# An antibody Fv against an actinomycete carrier domain

The binder covers a largely helical face of a carrier domain-containing protein from Actinomycetes. This surface has a hydrophobic middle of leucines, valine and isoleucine, bordered by acidic and basic side chains.

Target sequence: MITETAFIQIVRDELALPLAETDLENDFDKVVSWDSLHLLRLIAAVEKETGKRVSVGKLLSERSLRGIYTLLAA

Starting antibody Fv: VH: EVKLVESGGGLVQPGGSLRLSCATSGFTFSNSIMAWVRQPPGKALEWLAFILDTGVNVTTDYSASVKGRFTISRDNSQSILYLQMNTLRAEDSATYYCARFNFKKSAFDYWGQGTLVTVSA VL: QVLMTQTPLSLPVSLGDQASISCRSSQSVRAGGGFDLLEWYLQKPGQSPKLLIYKVSNRYSGVPDRFSGSGSGTDFTLKISRVEAEDLGVYYCFQVQGDTATFGGGTKLEIK

Modelled complex:
Amino acid sequence: MITETAFIQIVRDELALPLAETDLENDFDKVVSWDSLHLLRLIAAVEKETGKRVSVGKLLSERSLRGIYTLLAA
Amino acid sequence: EVKLVESGGGLVQPGGSLRLSCATSGFTFSNSIMAWVRQPPGKALEWLAFILDTGVNVTTDYSASVKGRFTISRDNSQSILYLQMNTLRAEDSATYYCARFNFKKSAFDYWGQGTLVTVSA
Amino acid sequence: QVLMTQTPLSLPVSLGDQASISCRSSQSVRAGGGFDLLEWYLQKPGQSPKLLIYKVSNRYSGVPDRFSGSGSGTDFTLKISRVEAEDLGVYYCFQVQGDTATFGGGTKLEIK
């Protein structure tokens, strides 16, 4: 389990993305330069930090970084 | 030019096994979420499995209809997706498609042409 | 387990007609973050399926603007404003929720 602040720092560090807190709510289509490689790196980093694994179907149901945080880190 | 080409289909007896392959090109396969979907003759599409590889872990999901009998796998160095099918039943007779799942669109954006599997005594 | 029910099963039309295809899910297809995730695919005779609409109403690249998707919650519609010959085939709706992914039963669009 990690805090929202820690999650945001993982995203910034691993993906080299300049995130504002409001970006957490945005649909992935609206996040500039966000692609499948970013998703993979994020999942790997969070799994490493928390030791948690989730199904592909649950990951594919999420549309925002907030959703990913709730699924993997909370 | 994205291409997905399935192979390995054929005639097999109930209880038998087959391994399907999907050769891919025109995209970065290692970064892609991949799936198998089948369609019995004259019937609807049925999703079978997803596979995602983070470079650290490989994660798979299966539909209830094939879980325990089918195994999805991938070879990122050759850009090939596989479906190992064991304990085949008559109801597994279908055209089998590989497909790429685009996570941003949450949709299958590219499909192969399919390979036919017929399970009959 | 999410069931996807499409109506009608067969839709005979004349070229130039408007067509309307319905998809109803047994549970909400609302994803995390409040987004509905519902896709439409067309499978033309003898071909593999192709993506038409994603996230309820967004046309995929190259899809003509005569195709439109709408709906929310459990009820979704695909409309074709003026049917052309290349639109014939079977239409499938699709959703992913949790550990299940489900196609509808299909709607065959065919010439009268």

Numbering runs sequentially along each chain and follows no antibody scheme. All structures and binding changes described here are predictions of a computational model, not experimental observations.

At the start, heavy-chain CDR-H1 and CDR-H2 cover target L37, L40, V56 and L60 and extend to target E47 and R53. CDR-H3 reaches target F28, W34 and L39, while the light chain meets target D27, D29, S61 and R63. Each trial mutates the parent sequence, meaning the best design so far, and is compared with it.

## CDR-H3 and the surface around target L39

Trial 1 makes heavy-chain F103L + light-chain V96Q and ranks lower than the parent sequence. The leucine still contacts target L39 and adds S36 and L60, but gives up the aromatic F28 and W34. The glutamine only grazes target G57, where the valine rested. Either loss could contribute.

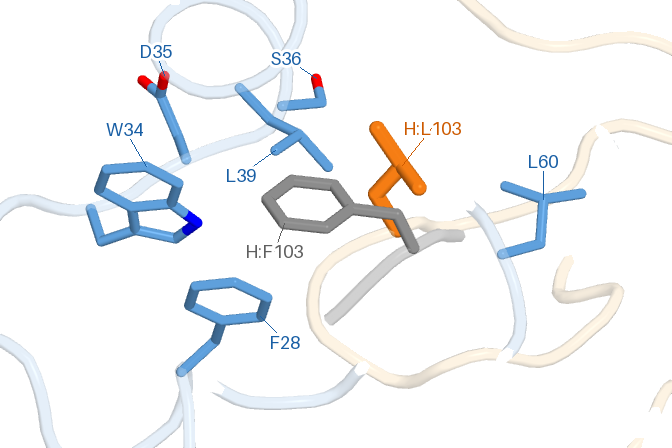
Heavy-chain F103L near target F28, W34 and L39, with the old side chain gray, the new one orange and target residues blue. These views use one predicted model apiece and draw its polar contacts as dashes; the text counts only contacts that most of the models share.

In trial 2, heavy-chain I33L + F103L + K104P is predicted to destabilize the complex greatly. Heavy-chain L33 adds contact with target V56, but heavy-chain L103 again misses target F28 and W34. Proline lies against target D35 and S36, giving up the lysine's contact with target D29 and its hydrogen bond to the W34 backbone. It has no donor to replace that bond.

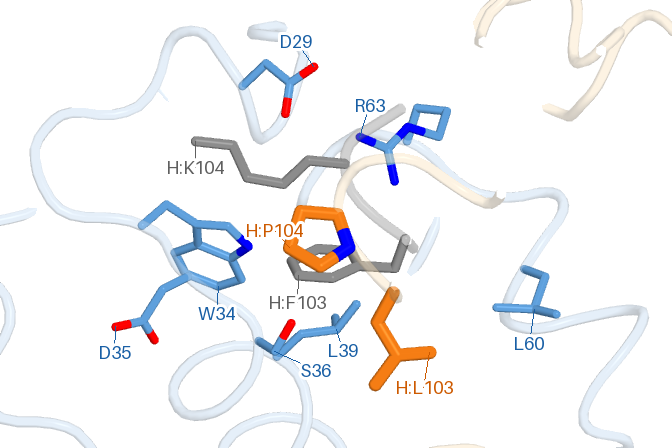
Heavy-chain F103L + K104P beside target D29, W34, S36 and L39.

Trial 3, heavy-chain S30G + F103Y with light-chain L37E, is computed to be unfavorable. The tyrosine keeps the phenylalanine's partners and adds hydrogen bonds to target W34 and the D35 backbone. The glutamate trades contact with target S61 for a salt bridge to R63, and heavy-chain position 30 stays peripheral. Although heavy-chain T59 loses its hydrogen bond to target R53, these contacts do not readily explain the result.

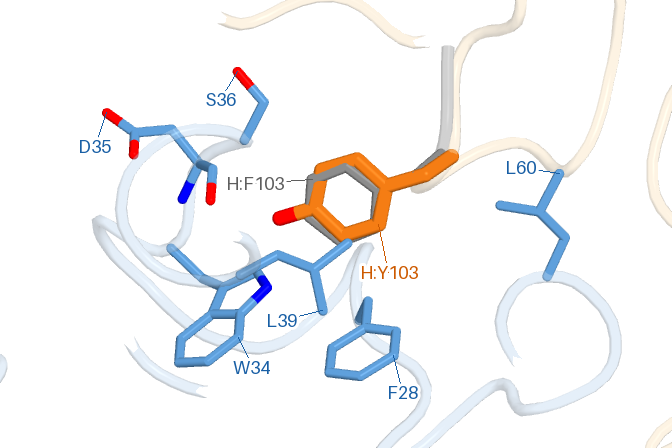
Heavy-chain F103Y among target F28, W34, D35 and L39.

## CDR-H1 and the helix bearing target L37

Trial 4 pairs heavy-chain N31A + F50M and is inferior by the score. Alanine keeps the backbone hydrogen bond to target S36 and the contact with L37, but no longer reaches L40. Methionine meets target V56 and L60 as phenylalanine did, though a flexible chain may cover them less well than a ring.

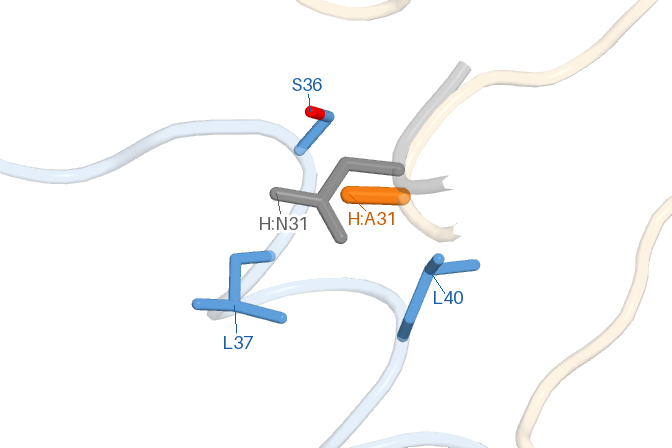
Heavy-chain N31A next to target S36, L37 and L40.

Trial 5 makes heavy-chain N31Y with light-chain F35E + Y60F, and predicted affinity increases. The tyrosine lies against target L37 and L40, although the backbone hydrogen bond to S36 is gone. Light-chain E35 leaves target R63 and sits near the like-charged D27, while light-chain F60 has no lasting target contact. A ring may suit the target's leucines, but the contacts offer no clear explanation. All three mutations enter the parent sequence.

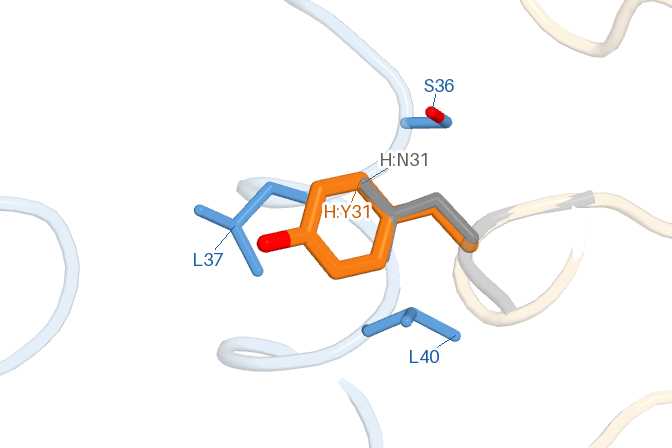
Heavy-chain N31Y next to target S36, L37 and L40.

## CDR-H2 and the charged borders

In trial 6, heavy-chain V56N + light-chain G33R ranks lower. The asparagine only brushes target A44, which the valine contacted, and the arginine scarcely reaches target E25. Neighboring light-chain G32 loses its backbone hydrogen bond with target S61, suggesting that replacing a glycine disturbs this turn of CDR-L1.

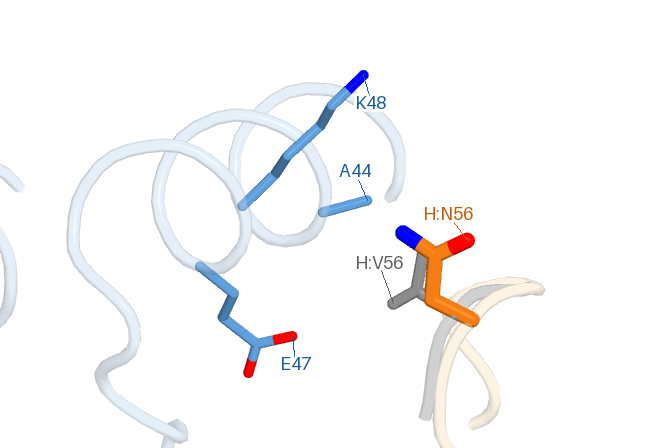
Heavy-chain V56N near target A44, E47 and K48.

Trial 7 combines heavy-chain N57E + F101N + S106D with light-chain V96Q and is computed to be highly unfavorable. The binder cannot be placed reliably, so only the old contacts offer clues. Heavy-chain N57 hydrogen-bonds to target E47, which might repel a glutamate. Heavy-chain F101 and light-chain V96 both contact target L60, which amide side chains may cover poorly.

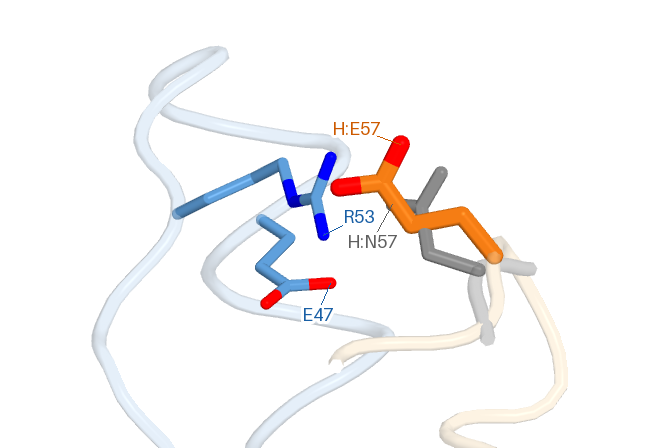
Heavy-chain N57E with target E47 and R53.

Trial 8, heavy-chain V56N + F101K, is predicted to stabilize the complex. Here the asparagine hydrogen-bonds to the target A44 backbone and contacts K48. The lysine retains contact with target L60, plausibly through its hydrocarbon stem. Heavy-chain I33 gains target V56 and L60, and heavy-chain T54 exchanges contact with target I43 for a hydrogen bond to E47. Since V56N also appears in trial 6, its value may depend on the accompanying mutation. Both mutations are carried forward.

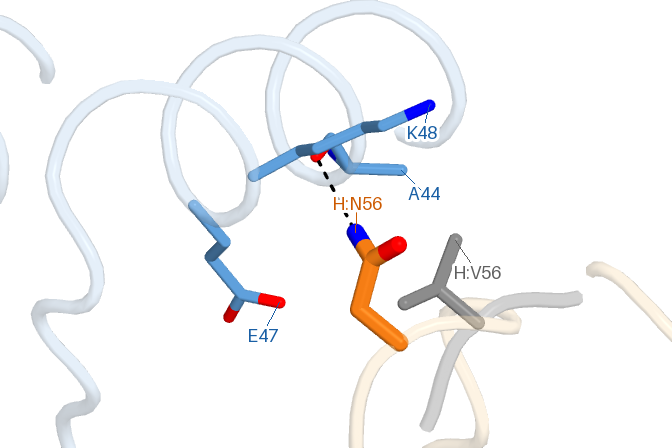
Heavy-chain V56N near target A44, E47 and K48.

With heavy-chain L52G + N56K and light-chain K55N in trial 9, predicted affinity decreases sharply. Glycine has no side chain to cover target L40, and the new lysine loses the asparagine's hold on target A44 and K48. Light-chain N55, shorter and neutral, cannot keep the salt bridges to target D27 and D29. Hydrophobic and polar interactions disappear together, so the cost cannot be assigned to one site.

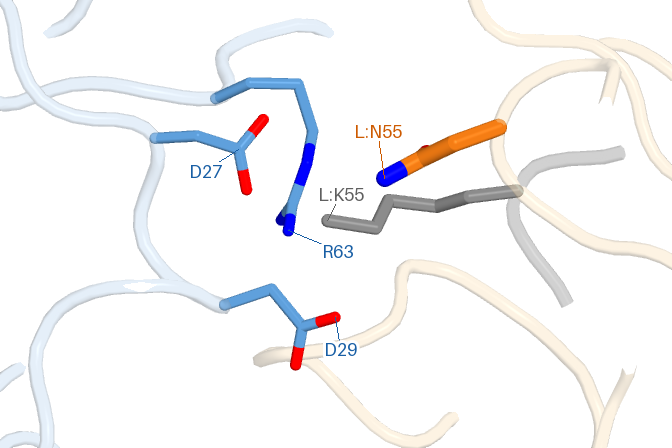
Light-chain K55N beside target D27, D29 and R63.

## The hydrophobic middle and its flanking loops

Trial 10 makes heavy-chain I33W + F50M with light-chain E35S + D99R and ranks far lower. No dependable arrangement of the complex emerges. In the parent sequence, heavy-chain I33 and F50 share target V56 and L60, where tryptophan may be too bulky. Light-chain D99 hydrogen-bonds to target S55, an interaction that arginine might not preserve.

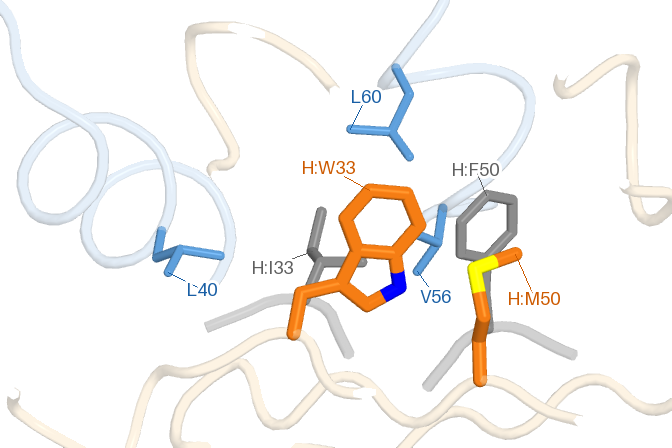
Heavy-chain I33W + F50M with target L40, V56 and L60.

Trial 11, light-chain L37F + K55Y + V96T + G98Y, is inferior by the score. The phenylalanine adds target E62, the threonine settles against target G57 and L60, and light-chain Y98 remains marginal. Light-chain Y55 contacts target R63 but forfeits the salt bridges to D27 and D29. As in trial 9, the missing positive charge is a plausible cost, although heavy-chain F103 also leaves target F28 and L60.

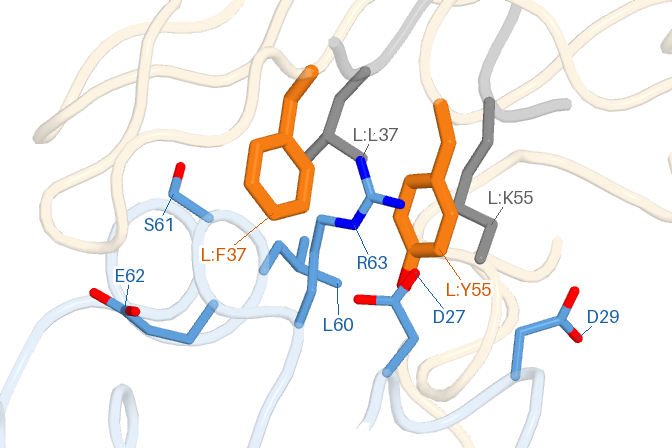
Light-chain L37F + K55Y near target D27, D29, E62 and R63.

In trial 12, heavy-chain Y31L + T54F + K104A is predicted to destabilize the complex severely. The leucine keeps target L37 and R41. The phenylalanine reaches target I43 but lacks the hydroxyl that bonded to E47. Alanine retains only the hydrogen bonds made by its own backbone, losing the lysine's broad contact around target F28, W34 and L39 and its bonds to the V31 and W34 backbones. These last two mutations seem the likelier causes.

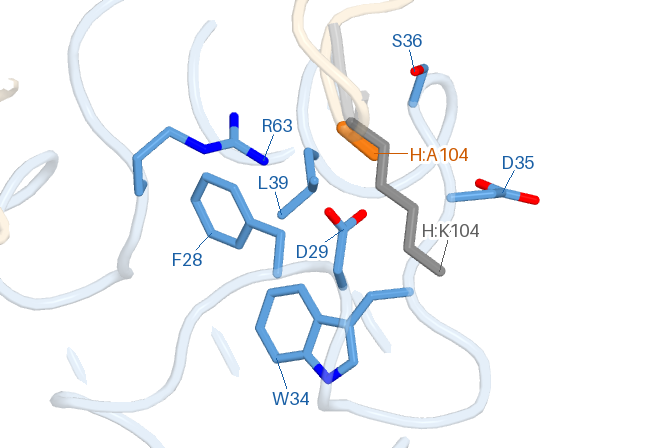
Heavy-chain K104A among target F28, D29, W34 and L39.

Trial 13 pairs heavy-chain F50V + light-chain G32T and is computed to be strongly unfavorable. The smaller valine meets target V56 but falls short of L60. The threonine gains a hydrogen bond to target E62 while losing the glycine's backbone pairing with S61. Thinner hydrophobic coverage and an altered CDR-L1 turn could each matter.

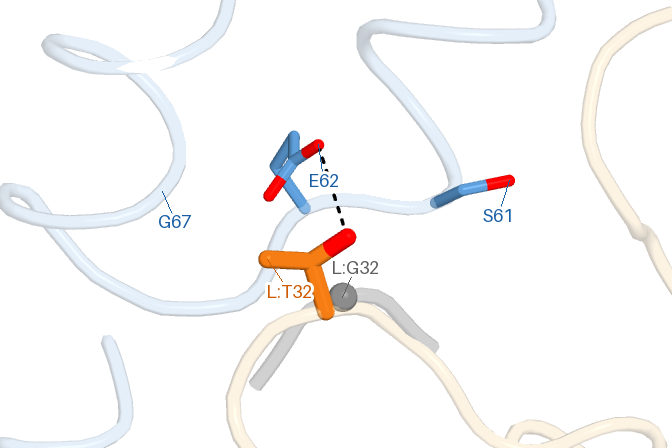
Light-chain G32T beside target S61, E62 and G67.

Trial 14 makes heavy-chain I33L + K105L + S106L with light-chain D99S, and predicted affinity decreases greatly. Heavy-chain L33, branched differently from isoleucine, keeps target V56 and L60 but misses L40. Heavy-chain L105 finds no stable partner, and heavy-chain L106 swaps a hydrogen bond to the target L60 backbone for contact with R63. Light-chain S99 loses the bond to target S55. The added hydrophobic side chains apparently fail to offset these losses.

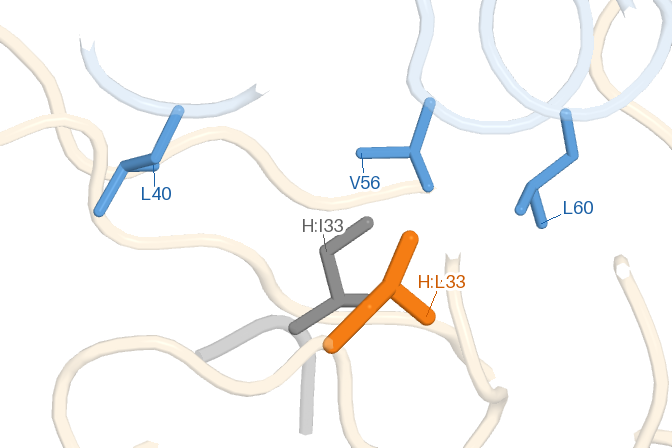
Heavy-chain I33L with target L40, V56 and L60.

## From target D27 and D29 across to L60

Trial 15 combines heavy-chain Y31L + K105W with light-chain E35Y + Y54R and is superior by the score. Light-chain Y35 replaces a like-charge encounter with a hydrogen bond to target D27 and also contacts R63. Light-chain R54, a framework residue, forms a salt bridge with target D29 despite lying near the positive R63. Heavy-chain W105 rests against target D29, which the lysine hardly reached, and heavy-chain L31 keeps target L37 and R41. A better match to the acidic patch probably helps, though no mutation is tested alone. All four join the parent sequence.

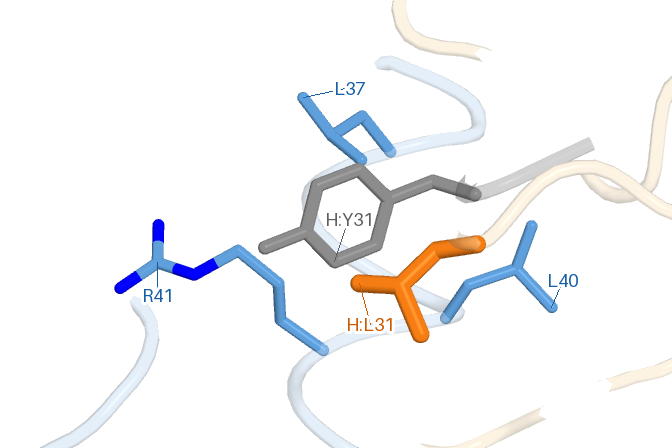
Heavy-chain Y31L next to target L37, L40 and R41.

In trial 16, heavy-chain F50Y + F103W ranks lower. The tyrosine keeps target V56 and L60, with no new hydrogen bond to the target from its hydroxyl. The tryptophan retains target L39, L40 and I43 but loses F28, L59, L60 and the backbone hydrogen bond to S36. The larger ring seems to fit this hydrophobic site less completely.

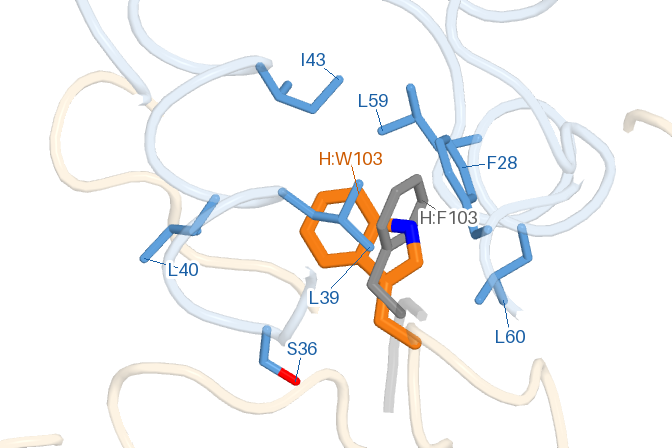
Heavy-chain F103W among target F28, L39, L40, I43, L59 and L60.

Trial 17, heavy-chain I33Y with light-chain L37W + R54N + K55E, is predicted to destabilize the complex greatly. The modelled placement is too uncertain to give new contacts. The mutations remove the positive charges paired with target D27 and D29 and introduce an acid there, making repulsion likely. The larger rings may also crowd target L40, V56 and L60 under the heavy chain, and target S61 and R63 under the light chain.

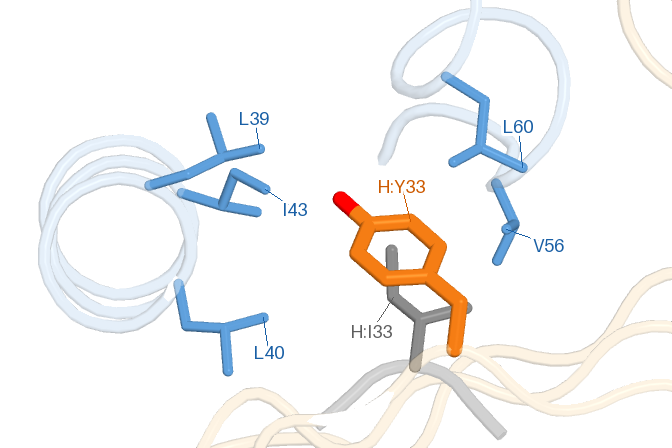
Heavy-chain I33Y with target L40, V56 and L60.

## The whole interface

The best design is the one from trial 15, which ranks far higher than the start. It differs from the start by heavy-chain N31L + V56N + F101K + K105W and light-chain F35Y + Y54R + Y60F.

Final sequence: VH: EVKLVESGGGLVQPGGSLRLSCATSGFTFSLSIMAWVRQPPGKALEWLAFILDTGNNVTTDYSASVKGRFTISRDNSQSILYLQMNTLRAEDSATYYCARKNFKWSAFDYWGQGTLVTVSA VL: QVLMTQTPLSLPVSLGDQASISCRSSQSVRAGGGYDLLEWYLQKPGQSPKLLIRKVSNRFSGVPDRFSGSGSGTDFTLKISRVEAEDLGVYYCFQVQGDTATFGGGTKLEIK

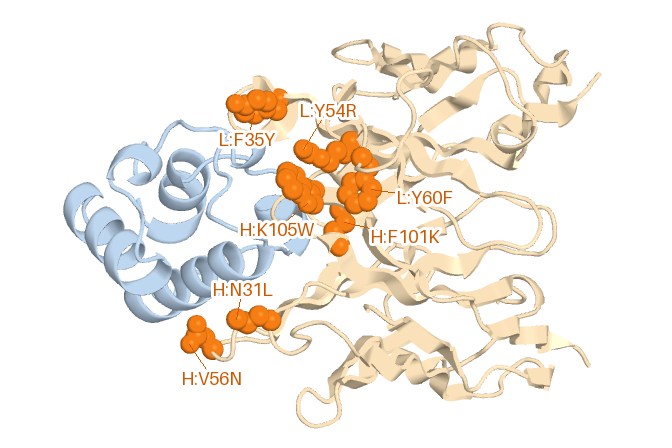
The whole final complex, with the target pale blue, the binder pale orange and side chains that differ from the start as orange spheres.

Every trial changes several residues, so preferences at single positions remain inferences. Over the hydrophobic middle, the predictions favor closely fitted nonpolar side chains: heavy-chain I33, F50 and L52 across target L40, V56 and L60, and leucine or tyrosine at heavy-chain position 31 against target L37. In CDR-H3, they favor phenylalanine at position 103 and a long lysine at 104 that donates hydrogen bonds to the target backbone.

At the borders, the predictions favor complementary polar groups. Small, neutral heavy-chain T54, N56 and N57 suit target E47. Target D27 and D29 are best matched by positive light-chain R54 and K55, flanked by aromatic light-chain Y35 and heavy-chain W105. Glycines at light-chain positions 32 and 33 appear to preserve backbone pairing with target S61.

The predictions argue against resizing the central hydrophobic side chains, shortening heavy-chain K104, replacing those CDR-L1 glycines, placing an acid beside target E47, or removing the positive charge that faces target D27 and D29.